# Reading a nanobody interface with TolA

The target, the Pantoea cell envelope biogenesis protein TolA (possibly a single domain): MLRCTGMMAATMLLLAGCSHHPEASEAQCASGMPQAQCQDVKRYIREVNASVMRNFHNAKNYVGQRCLVTAQRRPDGRYNVMRTEGNESLCLKAWQSVSSARDMPLPPPRAPQQLVFAFAPVR

The starting nanobody: EVQLVESGGGLVQPGGSLRLSCAASGSIVSSNPTAWYRQAPGKGRELVAGISTEGITMYADSVKGRFTISRDNAKNTLYLQMNSLRPEDTAVYYCAFLIEDPSLGRATLYWGQGTLVTVSS

Modelled complex:
Amino acid sequence: MLRCTGMMAATMLLLAGCSHHPEASEAQCASGMPQAQCQDVKRYIREVNASVMRNFHNAKNYVGQRCLVTAQRRPDGRYNVMRTEGNESLCLKAWQSVSSARDMPLPPPRAPQQLVFAFAPVR
Amino acid sequence: EVQLVESGGGLVQPGGSLRLSCAASGSIVSSNPTAWYRQAPGKGRELVAGISTEGITMYADSVKGRFTISRDNAKNTLYLQMNSLRPEDTAVYYCAFLIEDPSLGRATLYWGQGTLVTVSS
Repeated sequence: MLRCTGMMAATMLLLAGCSHHPEASEAQCASGMPQAQCQDVKRYIREVNASVMRNFHNAKNYVGQRCLVTAQRRPDGRYNVMRTEGNESLCLKAWQSVSSARDMPLPPPRAPQQLVFAFAPVR
Repeated sequence: EVQLVESGGGLVQPGGSLRLSCAASGSIVSSNPTAWYRQAPGKGRELVAGISTEGITMYADSVKGRFTISRDNAKNTLYLQMNSLRPEDTAVYYCAFLIEDPSLGRATLYWGQGTLVTVSS
């Protein structure tokens, strides 16, 4: 039963090489939030991430590199990038991928206004 | 070969304005994301403003509302209009273009040599 890190230690490390999702948002529906709203927010975040990743072409050019993209939701549901941190080539590509992503899902009422997209392409 | 030449830097008082230009050789400007970066003394290089292939702009929070990125594809030139300059805007400013090479599985940022902006009384 091999996991990305092989130990429960995957619990603590960033594990950027194994998965790609908004880290804190999925784990932290507010404690007073109804379960149905929490599920809507988690689904929304997964769908946003999927749309961004479909727009991230040529990932093989960036294997072994990492970038975090912080983005603010626009009124039309697309995202404006506010900052990037990481490898400069990947970060400019990631910024374009987030900014140009289309067909975004509609945000549910308690969706976060900011998301962090983690780009860490592997093979 | 791609060459990038920045110009327009200089010494300016706080509150002043400068316009940076980045002239590119070749024909690659409109097909790739392009950006302005800066590096202040003792700090790492940071992305200041970018423009996507669709023309969507991005700004660092510290410059939003004061700086405007634009480009003229016919002249292969990227611009940064800097207004309401502050001492913390002092830095070497670089333009950059991203080129992907699918045959090598690599991507390269091409950088200019930089233009110094000093904001000081």

The site is largely helical. Binder P33 and A35 rest on target L92, while binder L109 lies against target E88 and S89. Binder E100, in the CDR3 loop, forms a salt bridge with target K93 and hydrogen bonds with target N58 and Y62. Numbering is sequential along each chain, with no antibody scheme applied. All structures and binding outcomes here come from computation, and none has been measured.

## 1. Positions 53, 59 and 109

What happens when the binder changes T to E at position 53, Y to R at position 59 and L to Y at position 109?

Prediction: Affinity decreases sharply, and the starting nanobody remains the working design. Originally, T53 and Y59 graze target Q96 and V81, respectively, while L109 sits against target E88 and S89. The mutant cannot be placed reliably, so its contacts offer no explanation.

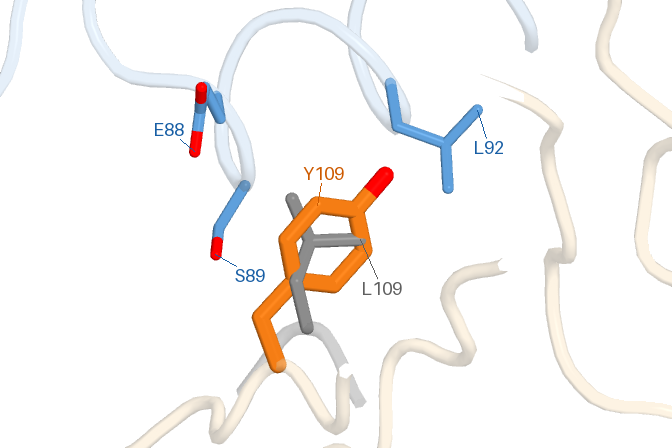
L to Y at position 109, with the old side chain gray, the new one orange, and target E88, S89 and L92 blue. Dashes in these pictures mark polar contacts in a single prediction; the text counts only contacts that most of the models share.

## 2. Positions 31, 58 and 105

What about S to L at position 31, M to N at position 58 and G to P at position 105?

Prediction: Affinity increases, and all three mutations enter the working design. Binder N58 keeps methionine's contacts with target V81 and W95 and adds N80 and S99, plausible partners for an amide. Position 31 still makes no lasting contact, while proline may stiffen CDR3. Their contributions cannot be separated.

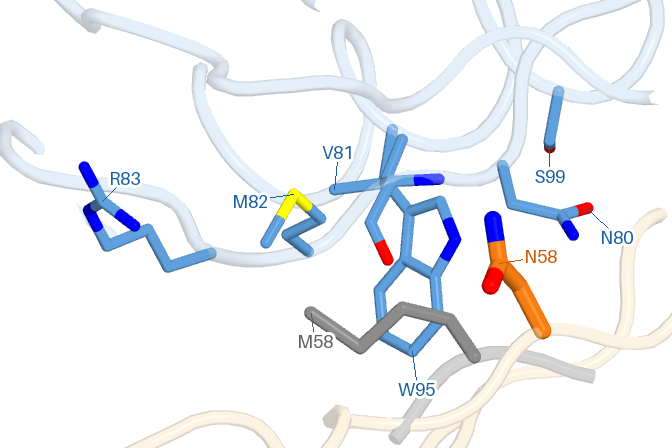
M to N at position 58, with target N80, V81, W95 and S99.

## 3. Positions 105, 106 and 107

How does CDR3 respond to P to N at position 105, R to V at position 106 and A to F at position 107?

Prediction: A large decrease in affinity follows, with no dependable binding geometry. In the working design, R106 and A107 hydrogen-bond to the target backbone at V63 and N61, respectively. Phenylalanine may be too bulky for alanine's place against target Y62.

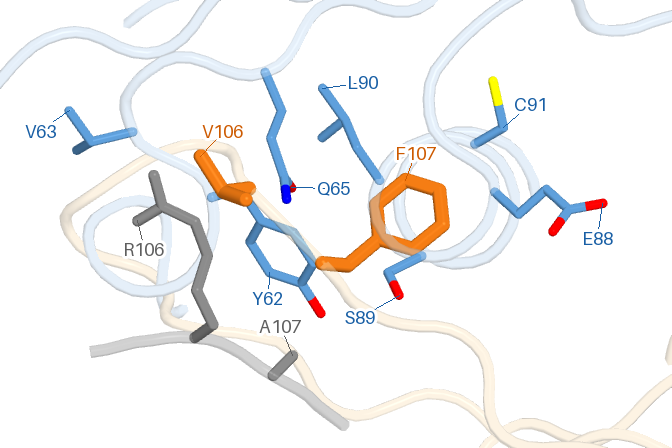
A to F at position 107 and R to V at position 106, overlaid on the earlier pose beside target Y62 and V63.

## 4. Positions 52, 100 and 105

What follows from S to R at position 52, E to V at position 100 and P to L at position 105?

Prediction: Affinity decreases steeply, and the mutant's placement is uncertain. Valine cannot reproduce E100's bonds to target N58, Y62 and K93, and arginine may crowd target Q96, where S52 rests. Either could contribute.

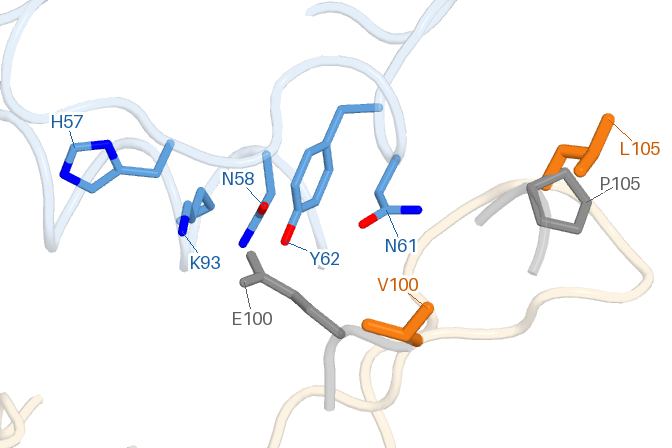
E to V at position 100 and P to L at position 105, overlaid on the earlier pose beside target N58, Y62 and K93.

## 5. Positions 58, 100 and 106

What do N to D at position 58, E to D at position 100 and R to I at position 106 do?

Prediction: Affinity is about the same, and the working design stands. Binder D58 adds hydrogen bonds to target V81 and S99, D100 keeps the salt bridge, and I106 loses the bond to target V63. Gains and losses may cancel.

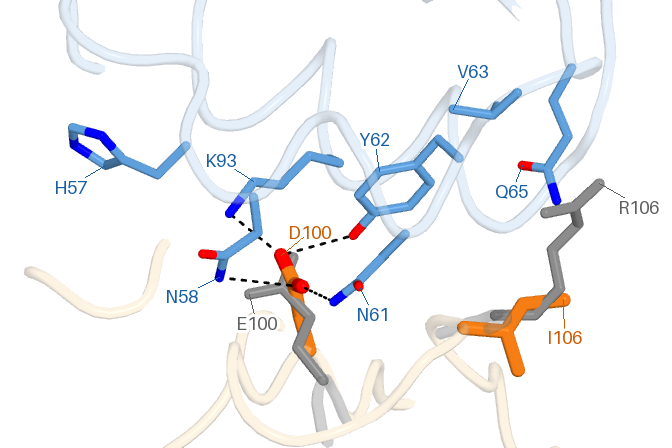
E to D at position 100 and R to I at position 106, with target Y62, V63 and K93.

## 6. Position 105

What does P to L at position 105 do alone?

Prediction: Affinity holds roughly steady, so proline stays. Leucine settles against target K60, which proline only brushes, but neighbouring hydrogen bonds to target N61 and V63 disappear. Mutant 4's decrease therefore probably involves its other mutations.

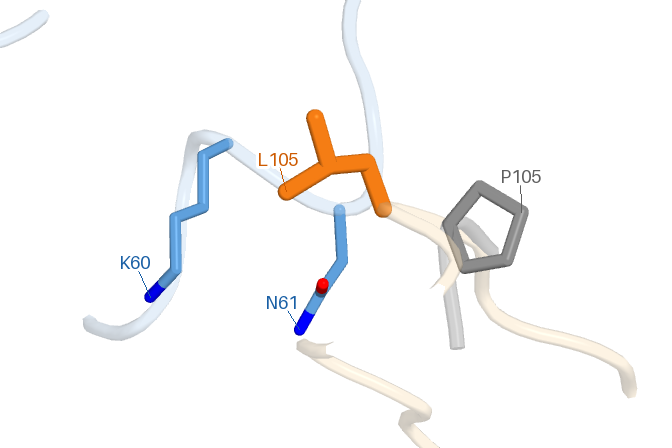
P to L at position 105, with target K60 and N61.

## 7. Positions 50, 106 and 107

How about G to Y at position 50, R to I at position 106 and A to N at position 107?

Prediction: Affinity decreases greatly, and no reliable complex emerges. Since mutant 5 tolerates I106, suspicion falls on enlarging G50, near target W95, or A107, against target Y62.

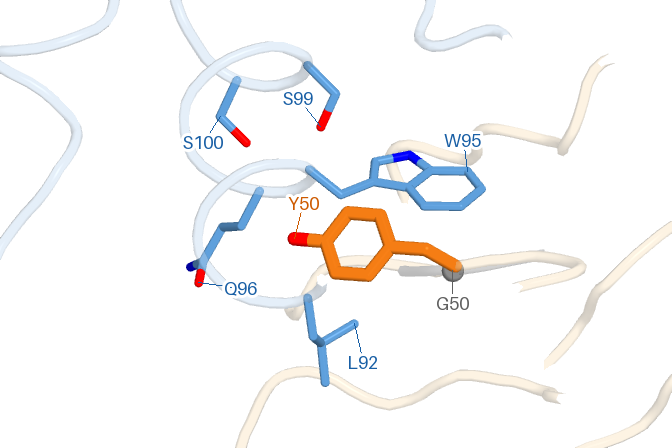
G to Y at position 50, with target L92, W95 and Q96.

## 8. Position 33

What would you expect from P to I at position 33, in CDR1?

Prediction: Affinity increases, and I33 joins the working design. Isoleucine keeps proline's contacts with target L92 and Q96 and also reaches K93, suggesting that its branched hydrocarbon covers the helix better. Elsewhere, binder N58 gains hydrogen bonds to target Q96 and S100, while binder T53 loses its bond to that glutamine.

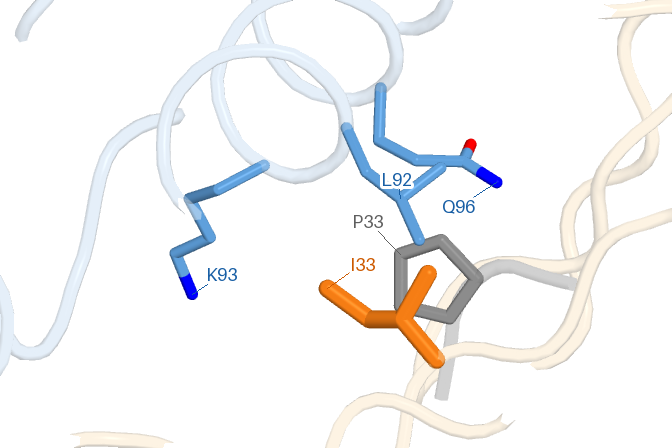
P to I at position 33, with target L92, K93 and Q96.

## 9. Positions 51, 104 and 109

Where do I to Y at position 51, L to T at position 104 and L to W at position 109 lead?

Prediction: There is a large decrease in affinity. W109 adds contact with target L92 and a hydrogen bond to S89, while positions 51 and 104 keep their contacts. However, binder N58 loses its bonds to target Q96 and S100, so added bulk may shift the wider interface.

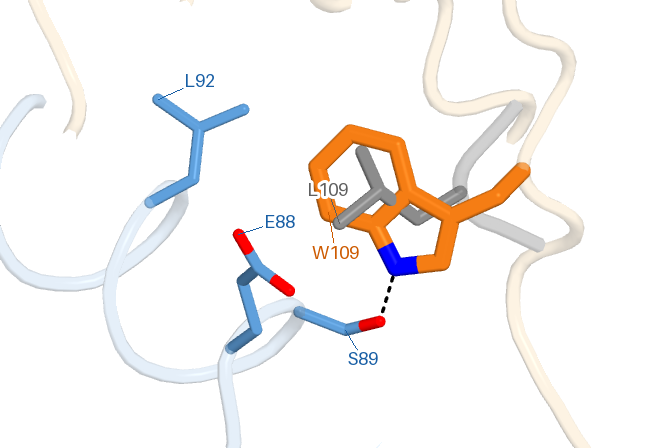
L to W at position 109, with target E88, S89 and L92.

## 10. Positions 56, 102 and 107

What comes of I to M at position 56, P to W at position 102 and A to Y at position 107?

Prediction: Affinity decreases. M56 still meets target S100, and W102 finds no steady partner. Y107 spreads across target N61, Y62 and S89 but lacks alanine's backbone hydrogen bond to N61, perhaps because the ring displaces the loop.

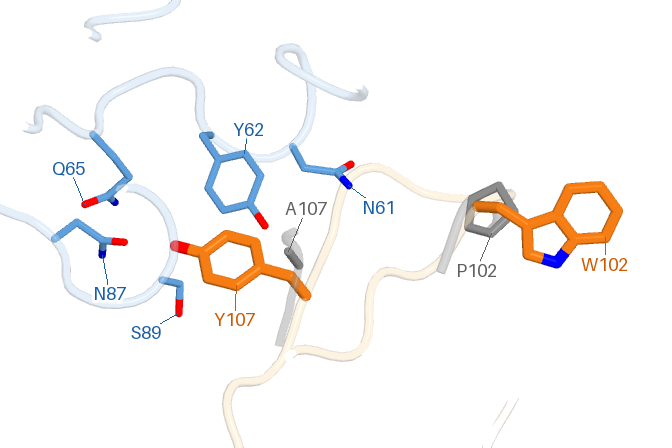
A to Y at position 107 and P to W at position 102, with target N61, Y62 and S89.

## 11. Position 109

What is the effect of L to D at position 109 alone?

Prediction: This single mutation sharply decreases affinity and leaves no trustworthy pose. Aspartate removes leucine's nonpolar surface and would put a negative charge beside target E88. Lost packing and repulsion are both plausible causes.

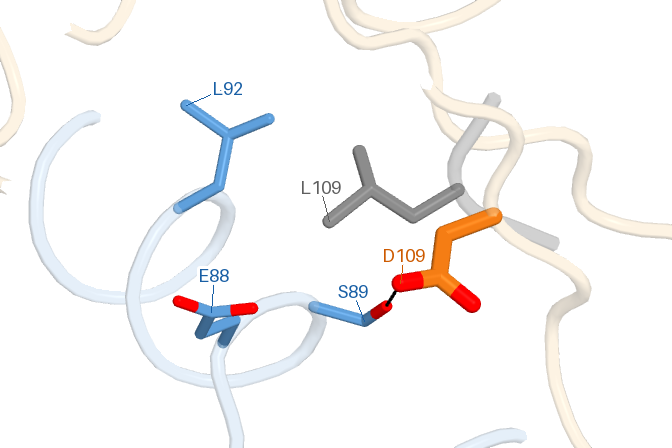
L to D at position 109, with target E88, S89 and L92.

## 12. Positions 52, 100 and 109

How do S to G at position 52, E to F at position 100 and L to Y at position 109 fare?

Prediction: Affinity decreases greatly, with no convincing bound arrangement. S52 only skims target Q96, so likelier causes are losing E100's salt bridge and hydrogen bonds, or placing a ring against target E88 and S89.

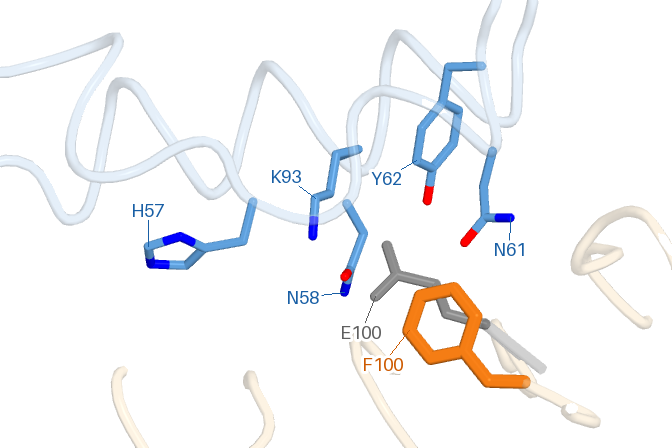
E to F at position 100, overlaid on the earlier pose beside target N58, Y62 and K93.

## 13. Positions 35, 101 and 105

What happens with A to I at position 35, D to N at position 101 and P to N at position 105?

Prediction: Affinity shows a steep decrease. I35 still meets target L92, N101 still grazes target N61, and N105 leans on target K60. Binder L98, however, loses target L92 and K93. Isoleucine may wedge the surfaces apart, though no mutation is isolated.

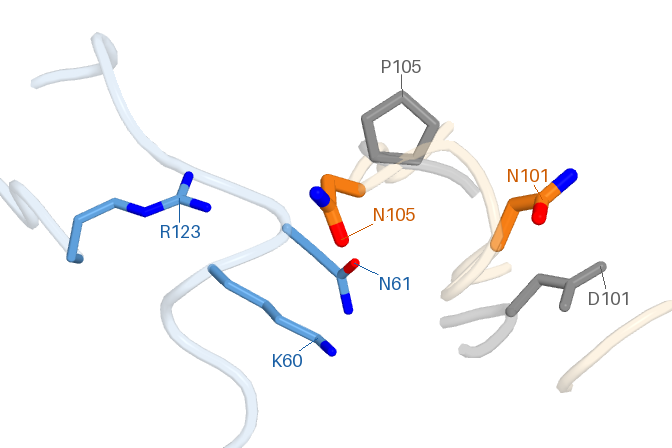
P to N at position 105 and D to N at position 101, with target K60, N61 and R123.

## 14. Positions 33, 100 and 105

And I to M at position 33, E to D at position 100 and P to K at position 105?

Prediction: Affinity is essentially unchanged, and none is adopted. M33 trades target K93 for W95, K105 stays peripheral, and D100 lacks glutamate's salt bridge and hydrogen bonds. Binder N32 now bonds to target K93, which may compensate.

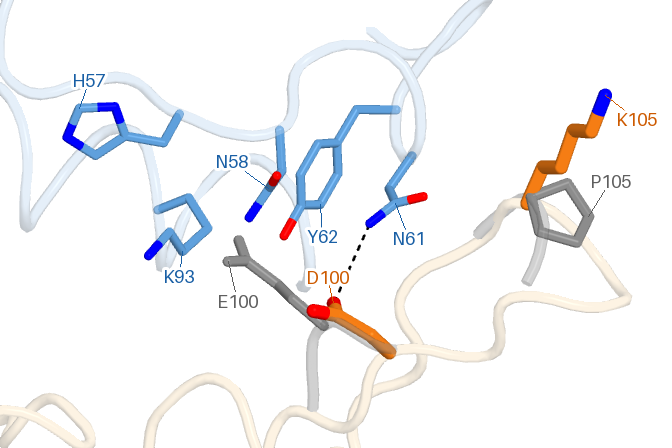
E to D at position 100 and P to K at position 105, with target N58, N61 and K93.

## 15. Positions 100, 104 and 109

What results from E to D at position 100, L to W at position 104 and L to F at position 109?

Prediction: Affinity decreases by a wide margin. D100 keeps its salt bridge, W104's backbone bond moves from target N61 to K60, and F109 adds target L92. Binder R45 loses its salt bridge to target E88, possibly because the ring rearranges that corner.

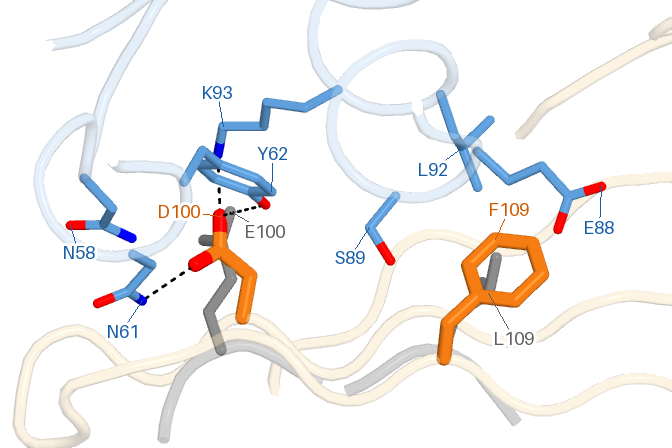
E to D at position 100 and L to F at position 109, with target Y62, E88, L92 and K93.

## What the target wants

The best design overall is mutant 8: EVQLVESGGGLVQPGGSLRLSCAASGSIVSLNITAWYRQAPGKGRELVAGISTEGITNYADSVKGRFTISRDNAKNTLYLQMNSLRPEDTAVYYCAFLIEDPSLPRATLYWGQGTLVTVSS

It carries L31, I33, N58 and P105, and its predicted affinity is far above the starting nanobody's, with a confidently modelled interface.

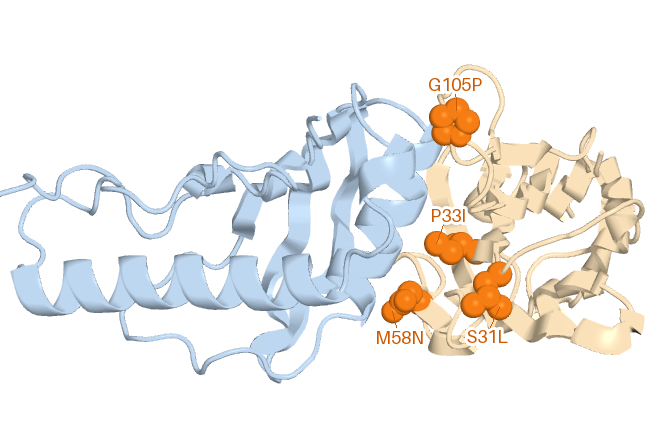
The whole final complex, with the target pale blue, the binder pale orange and side chains that differ from the start as orange spheres.

The predictions favor nonpolar side chains around target L92, supplied by binder I33, A35, L47 and L98. Isoleucine at position 33 is the only gain traced to a single mutation. Beside this patch, binder N58 offers an amide to target Q96 and S100, and binder R45 pairs with target E88.

In CDR3, they favor an acid at position 100 facing target K93, alanine at 107 against target N61 and Y62, and leucine at 109. Position 105 is more permissive.

Avoid replacing binder L109, since every mutant with aspartate or an aromatic there has much lower predicted affinity. Removing the acid at 100 or enlarging binder A35, G50 or A107 also looks unfavorable, although that evidence comes only from combined mutations.